The binder covers a mostly helical surface in the C-terminal half of a bacterial HTH cro/C1-type domain-containing protein, where hydrophobic side chains lie among histidines, glutamines and charged residues.

Target sequence: MPKELITLGDHIKKKRLENNLFQKDVGKIIGTDNFTIVNWEKNSTKNIPAKYYPKIMKFLNSCPLINNTKKSPTTFSEKIKLHRLHQGLNQKQFSQLLEVDSTTVKFWESGERKPSEKTAEKLKVIIGG

The binder is a 118-residue nanobody (VHH) that starts as: QVQLVETGGGLVQAGGSLRLSCATSGFTFSESILGWYRQAPGKERELVASISRRGNTLYADSVKGRFTISRDNAKNTISLEMNSLKPDDTAVYYCNILNSRYPGDRNWGQGTQVTVSS

Predicted complex (target, then binder):
């Protein structure tokens, strides 16, 4: 039987229903309003601001942006994305803290680019890997 | 072992100021990205300010313009200067390393209480 959970909103809805919560209750938990939760449950995860992810991931007790069949990240792209989202940072903010170009984290997370050898050593200290 | 010790909290009137300090040991401070977090009663811990290795800073929208994070690599400390304090800033404040896989991410200190009365 296939699982039908595709978006972050699908995961939020499933967890909410499992706990017999209204959307306004989830809004209080995550720190946003009822209308926002309604929109998330109907829409893709691309529109959810990074600042909400620490509370979302705690509410879900997981990170569904990593393949649903994995408990933990295994690729560089997954590791850096999970680290960033645990801190509630968008890609530009994280690039600023890493002292790289503002689009660099975007390309690392998509897999379109790999870091240089020098940058990879710096990142091992930061993301453990 | 990683140690993070927060000091400088207290009771202050709204509009007042406080300066928090974080003494650190047990890790390579100069290679780390550090941050201040806060946790109000009944709420989750949230990042309010962070500082890169070279001193680039980020702030949560709720504190931008009022709080200033700084680091002192010679003393292995970070500080948080808090001005124009509001009752909503009442929380326990913690410092930590921003690296989720570095041992310090799991070694929260006791924190320092900041209470802002109206």
């Amino acid at each position: 039987m296939p699982k039908e959970l595709i978006t972050l909103g699908d995961h939020i809805k499933k967890k909410r229903l499992e706990n017999n919560l209204f959307q306004k209750d989830v809004g209080k938990i995550i720190g946003t309003d009822n209308f926002t939760i309604v929109n998330w449950e109907k829409n893709s995860t691309k529109n959810i601001p990074a600042k909400y992810y620490p509370k979302i991931m705690k509410f879900l007790n997981s990170c569904p942006l990593i393949n649903n069949t994995k408990k933990s990240p295994t690729t560089f792209s997954e590791k850096i994305k999970l680290h960033r989202l645990h801190q509630g940072l968008n890609q530009k903010q994280f690039s600023q803290l890493l002292e790289v170009d503002s689009t660099t984290v975007k390309f690392w997370e998509s897999g379109e680019r790999k870091p240089s050898e020098k940058t990879a050593e710096k990142l091992k200290v930061i993301i453990g890997g | 072992q990683v140690q993070l010790v927060e000091t400088g909290g207290g009771l202050v009137q709204a509009g007042g100021s406080l300066r928090l300090s974080c003494a650190t040991s047990g890790f390579t401070f100069s290679e780390s990205i550090l941050g201040w977090y806060r946790q109000a009663p009944g709420k989750e811990r949230e990042l309010v300010a962070s500082i890169s290795r070279r001193g680039n800073t980020l702030y949560a929208d709720s504190v931008k313009g009022r709080f200033t994070i700084s680091r002192d690599n010679a003393k292995n400390t970070i500080s948080l200067e808090m001005n124009s304090l509001k009752p909503d800033d009442t929380a326990v404040y913690y410092c930590n390393i921003l690296n989720s896989r570095y041992p310090g991410d799991r070694n929260w200190g006791q924190g320092t209480q900041v209470t802002v009365s109206s």

Numbering runs sequentially along each chain and follows no antibody scheme. All structures and changes in binding here are computed, not measured. Each mutant is built on and compared with the best design so far, called the working design.

## Mutant 1: N56G/N99D

If the starting nanobody is given N56G/N99D, it is predicted to bind less strongly. N56 in CDR2 lightly brushes target Q96, L97 and E99, while N99 in CDR3 grazes target H83 and I126 to G128. The mutant has no reliable pose, so neither mutation can be singled out. Both are dropped.

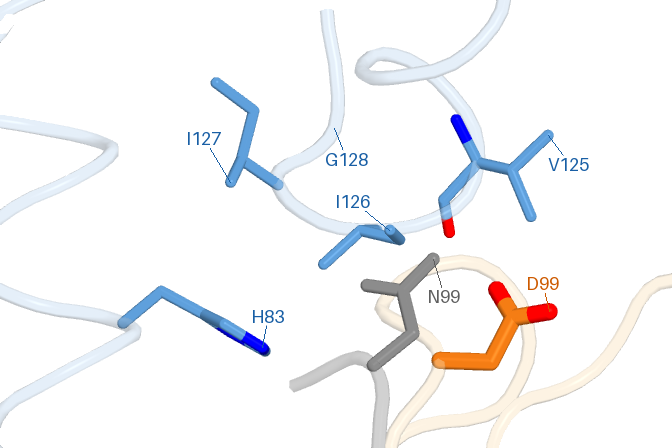
N99D, with the old side chain in gray, the new one in orange, and target H83, V125, I126, I127 and G128 in blue. Here and below, any dashes link polar atoms that lie close in one sampled model; the text goes by what most predictions agree on, which may be fewer bonds.

## Mutant 2: S100D

With S100D installed, the nanobody is expected to be an inferior binder. S100 in CDR3 rests against target H83 and forms a backbone hydrogen bond with it. Aspartate keeps that bond, adds a backbone-to-backbone bond with target I127, and shifts its packing to target I127 and G128. The extra bond may not repay the lost histidine packing or the cost of desolvating a charge. The working design is unchanged.

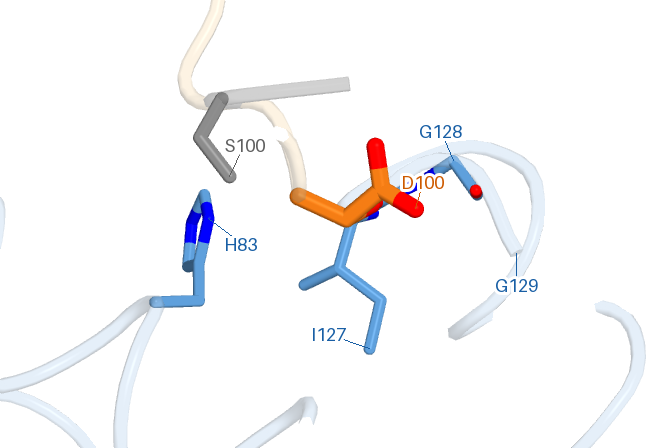
S100D beside target H83, I127, G128 and G129.

## Mutant 3: N99Y

When N99Y is introduced, predicted binding declines sharply. A large aromatic side chain with a polar tip replaces an asparagine that only skims target H83 and I126 to G128. No dependable pose emerges to show why, and the mutation is discarded.

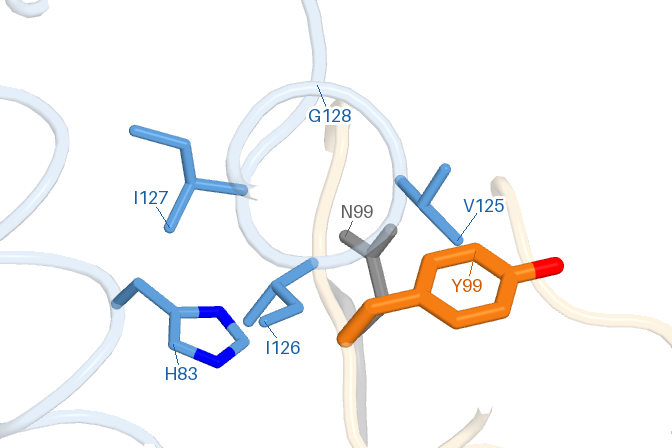
N99Y with target H83 and V125 through G128.

## Mutant 4: N99F

The N99F variant outperforms the working design in predicted binding. Where asparagine made only glancing contact, phenylalanine packs against target H83, Q87, F94 and I127. Elsewhere, binder N56 gains a hydrogen bond to the backbone of target Q96, and binder S100 loses its bond and packing with target H83.

Tyrosine differs only by a hydroxyl, which suggests that this site welcomes a nonpolar ring but lacks the room or a bonding partner for a polar tip. N99F is carried forward.

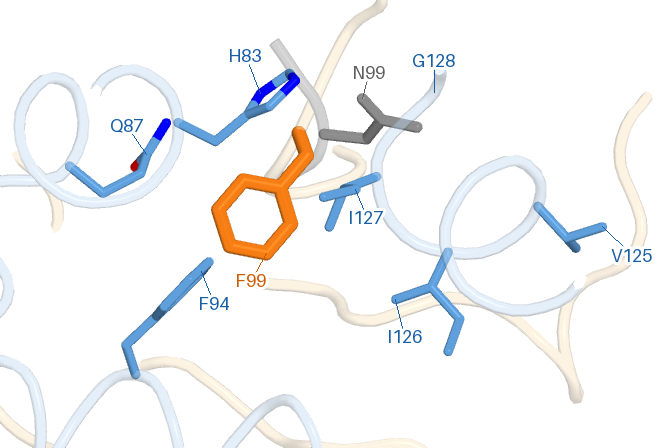
N99F among target H83, Q87, F94 and V125 through G128.

## Mutant 5: E31L/S100D/P103H

Carrying E31L/S100D/P103H, the nanobody shows improved computed binding. P103 in CDR3 has no consistent target contact, whereas histidine lies against target L82, H83 and H86. L31 in CDR1 touches target V125 as glutamate did, and D100, like the serine, only grazes target H83 and I127. Binder F99 also picks up target L89.

The new contacts at 103 are the likeliest cause, though no mutation is isolated. S100D, unfavorable earlier, may cost less now that the serine's packing is already gone. All three enter the working design.

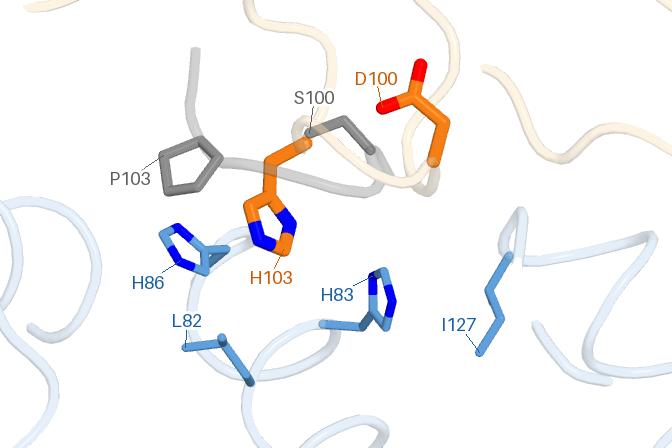
P103H and S100D near target L82, H83, H86 and I127, with the old binder laid onto the new pose.

## Mutant 6: F99Y

If the working design takes F99Y, it is predicted to bind far less strongly. F99 nestles among target H83, Q87, L89, F94 and I127, and the tyrosine version cannot be placed with confidence. Tyrosine now fares badly in two backgrounds, supporting the idea that a hydroxyl is costly to bury here. F99 stays.

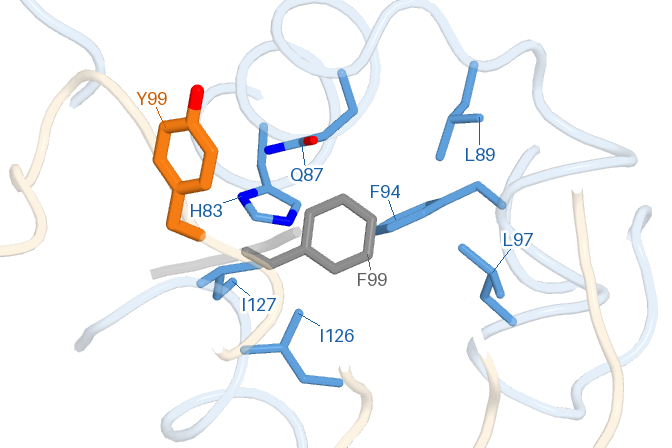
F99Y among target H83, Q87, L89, F94, L97, I126 and I127.

## Mutant 7: L98R/F99G

With L98R/F99G in place, the nanobody is modelled as a far inferior binder. Binder L98 packs against target Q87 and forms a backbone hydrogen bond with it, right beside the F99 ring. The mutant has no convincing pose. Removing the ring could be enough to explain that, but arginine's charge and glycine's flexibility may contribute. Neither is kept.

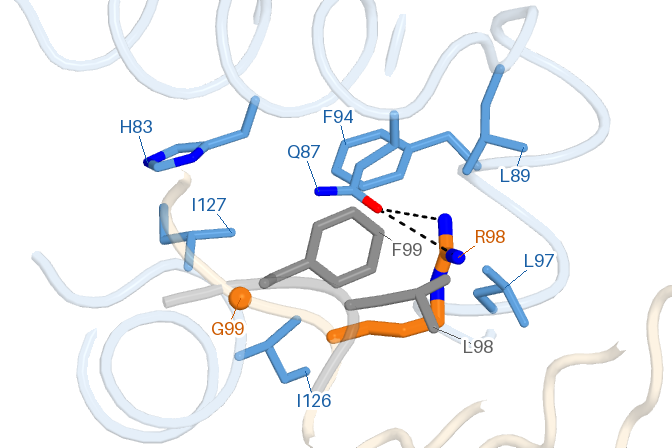
L98R and F99G with target H83, Q87, L89, F94, L97, I126 and I127.

## Mutant 8: S52I

When S52I goes into CDR2, computed binding falls steeply. S52 sits against target L97 and E99 and hydrogen bonds to that glutamate. Isoleucine yields no reliable pose, plausibly because it lacks a hydroxyl and pushes a branched hydrocarbon toward a carboxylate. Serine is retained.

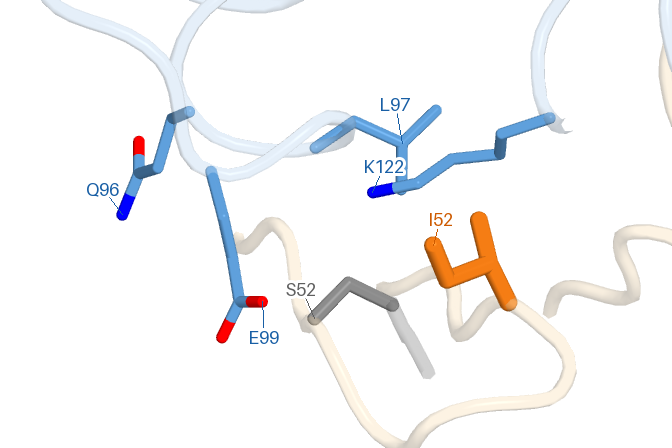
S52I near target Q96, L97, E99 and K122.

## Mutant 9: T57Q/H103Y

The T57Q/H103Y variant is predicted to outperform the working design. Y103 keeps the histidine's packing against target L82, H83 and H86 and adds a backbone hydrogen bond to target Q87, although binder F99 loses its packing against target I127. Position 57 in CDR2 makes no lasting target contact as either residue.

This points to the tyrosine, whose larger ring may seat the loop better along the helix, but an indirect effect of Q57 cannot be excluded. Both are carried forward.

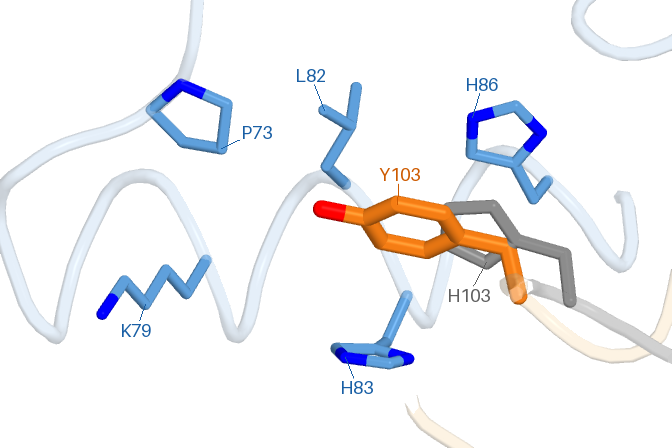
H103Y beside target P73, K79, L82, H83 and H86.

## Mutant 10: F99N

Carrying the reversion F99N, the nanobody is severely impaired in predicted binding. In the current working design, F99 contacts target H83, Q87, L89, F94, L97 and I126. Asparagine offers just a backbone hydrogen bond to target Q87, and the pose shifts.

Binder N56 and L98 lose their hydrogen bonds, and Y103 leaves target L82. New contacts appear, including a salt bridge from binder R53 to target E99 and packing of binder Y102 against target P73, but they apparently cannot replace a hydrophobic anchor. F99 stays.

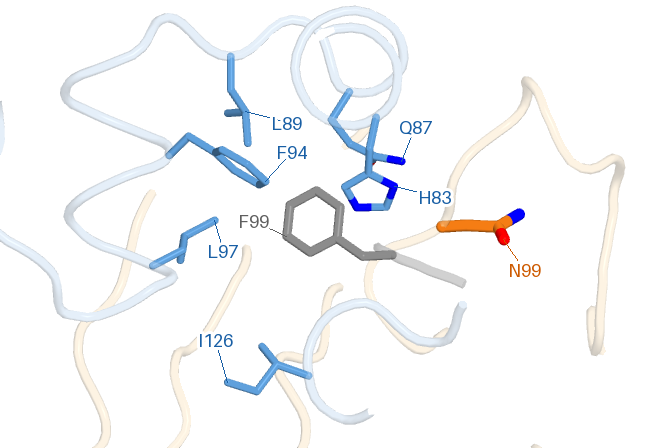
F99N among target H83, Q87, L89, F94, L97 and I126.

## Mutant 11: Y103W

If Y103W is made, the nanobody is expected to bind about as strongly as before. Tryptophan preserves the packing against target L82, H83 and H86 and the backbone bond to target Q87, and it also reaches target P73. The site seems to have room for a bigger ring without rewarding it. The working design keeps tyrosine.

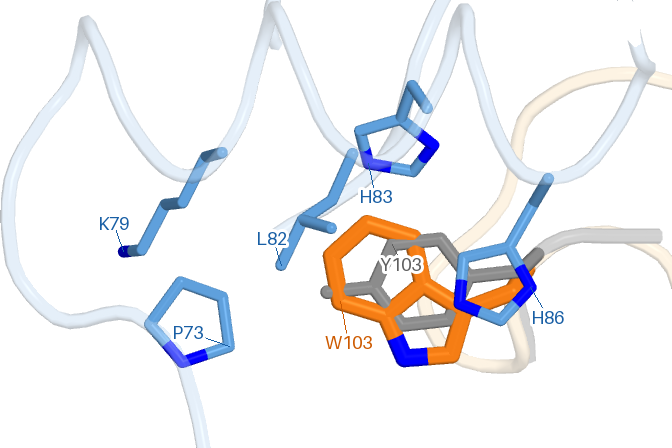
Y103W beside target P73, K79, L82, H83 and H86.

## Mutant 12: F99N/D100S

With F99N/D100S installed, the nanobody is predicted to be a much poorer binder. S100 recovers its original packing and backbone bond with target H83, but N99 merely brushes that histidine. Binder L98 and Y103 both lose their backbone bonds to target Q87, and Y103 loses target L82.

Restoring serine does not rescue the loss of phenylalanine, whose ring appears to hold its CDR3 neighbors in position. Both reversions are dropped.

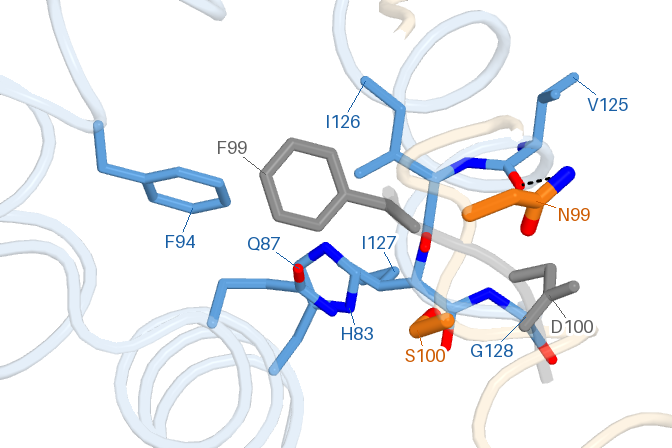
F99N and D100S with target H83, Q87, F94 and V125 through G128.

## Mutant 13: S52F

When S52F is introduced, modelled binding drops sharply. Phenylalanine cannot reproduce serine's hydrogen bond to target E99, and no trustworthy pose results. As with isoleucine, bulk and lost polarity could each be responsible, even with hydrophobic target L97 next door. S52 stays.

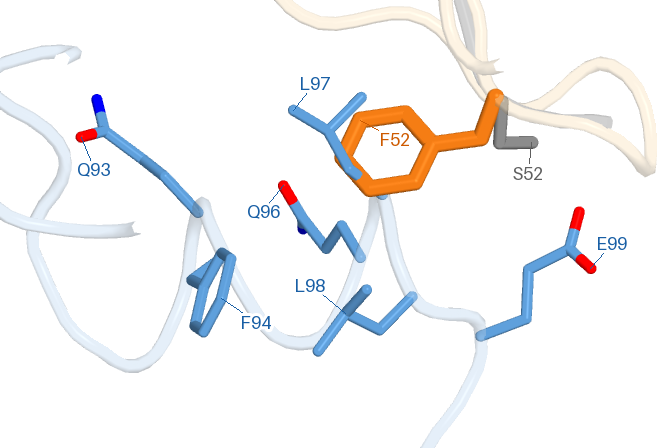
S52F laid onto the earlier design's pose, with target Q93, F94 and Q96 through E99.

## Mutant 14: L31F

The L31F variant roughly matches the working design in predicted binding. Either side chain leans on target V125. Binder I33 gains contact with target L98, and binder F99 with target I127, without a clear benefit. Leucine probably supplies all the packing this spot can use, and it is retained.

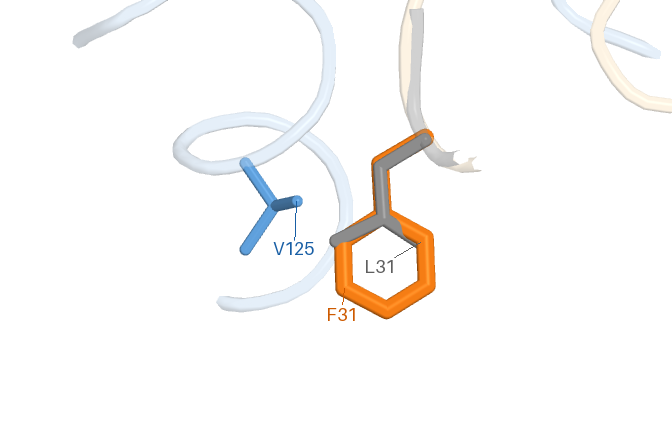
L31F next to target V125.

## Mutant 15: G55F

Carrying G55F, the nanobody has weaker computed binding. This CDR2 position hardly touches target E99 as either residue. Binder R53 gains a salt bridge to that glutamate and binder F99 regains target I127, so the contacts do not explain the decline. The loop may need a backbone shape that glycine adopts more easily. G55 stays.

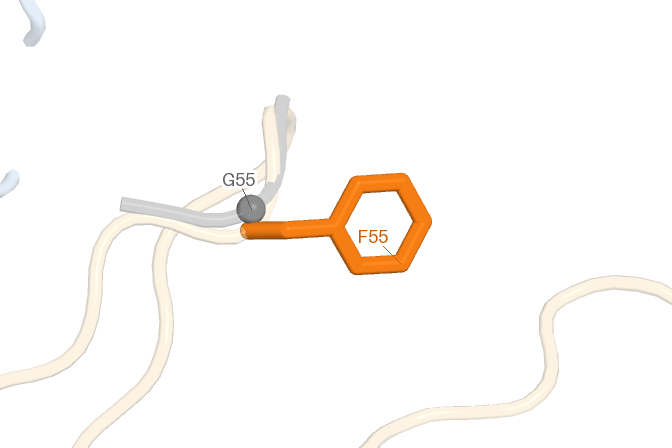
G55F, with no target residue close enough to be drawn.

## Mutant 16: L58W

If the working design takes L58W, it is predicted to bind much less strongly. L58 in CDR2 fits against target Q93, Q96 and L97, while the tryptophan mutant finds no reliable pose. The rigid indole is probably too large for that space, and leucine is kept.

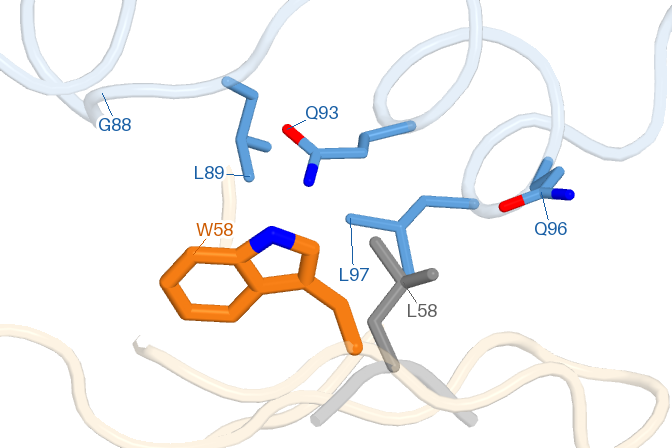
L58W near target G88, L89, Q93, Q96 and L97.

## The final design and what this target favors

The best design overall is mutant 9, which carries E31L/T57Q/N99F/S100D/P103Y relative to the start. It is predicted to bind far better than the starting nanobody, with a confidently modelled interface.

Final sequence: QVQLVETGGGLVQAGGSLRLSCATSGFTFSLSILGWYRQAPGKERELVASISRRGNQLYADSVKGRFTISRDNAKNTISLEMNSLKPDDTAVYYCNILFDRYYGDRNWGQGTQVTVSS

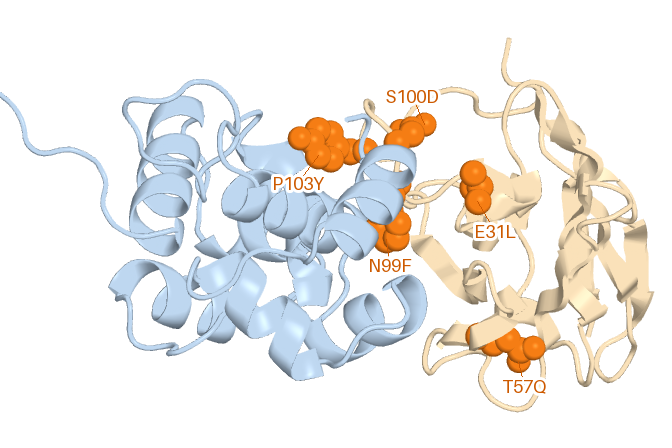
The whole final complex, with the target in pale blue, the binder in pale orange and the side chains that differ from the start as orange spheres.

Above all, the predictions favor phenylalanine at binder position 99, set among target H83, Q87, L89, F94, L97 and I126. They also favor an aromatic residue at binder 103, lying across target L82, H83 and H86, where tyrosine and tryptophan do about equally well. Target Q87 serves as a polar hub, hydrogen bonding with framework Y37 and making backbone bonds with binder L98 and Y103.

In CDR2, the preference is for a small, polar serine at 52, glycine at 55 and a medium-sized leucine at 58. This loop covers target L97, while binder S52 and R54 engage target E99 and binder N56 bonds to the backbone of target Q96. The salt bridges from binder R54 to target E99 and from binder E44 to target K58 are present at both start and finish, though no mutation tests them. Leucine and phenylalanine serve alike at binder 31, and the individual value of Q57 and D100 in the final design is unresolved.

The predictions argue against tyrosine or asparagine at binder 99, and against bulky hydrophobic replacements at 52, 55 and 58. Added hydrophobic surface appears to pay where CDR3 leaves the target loosely covered, and to cost where CDR2 already fits.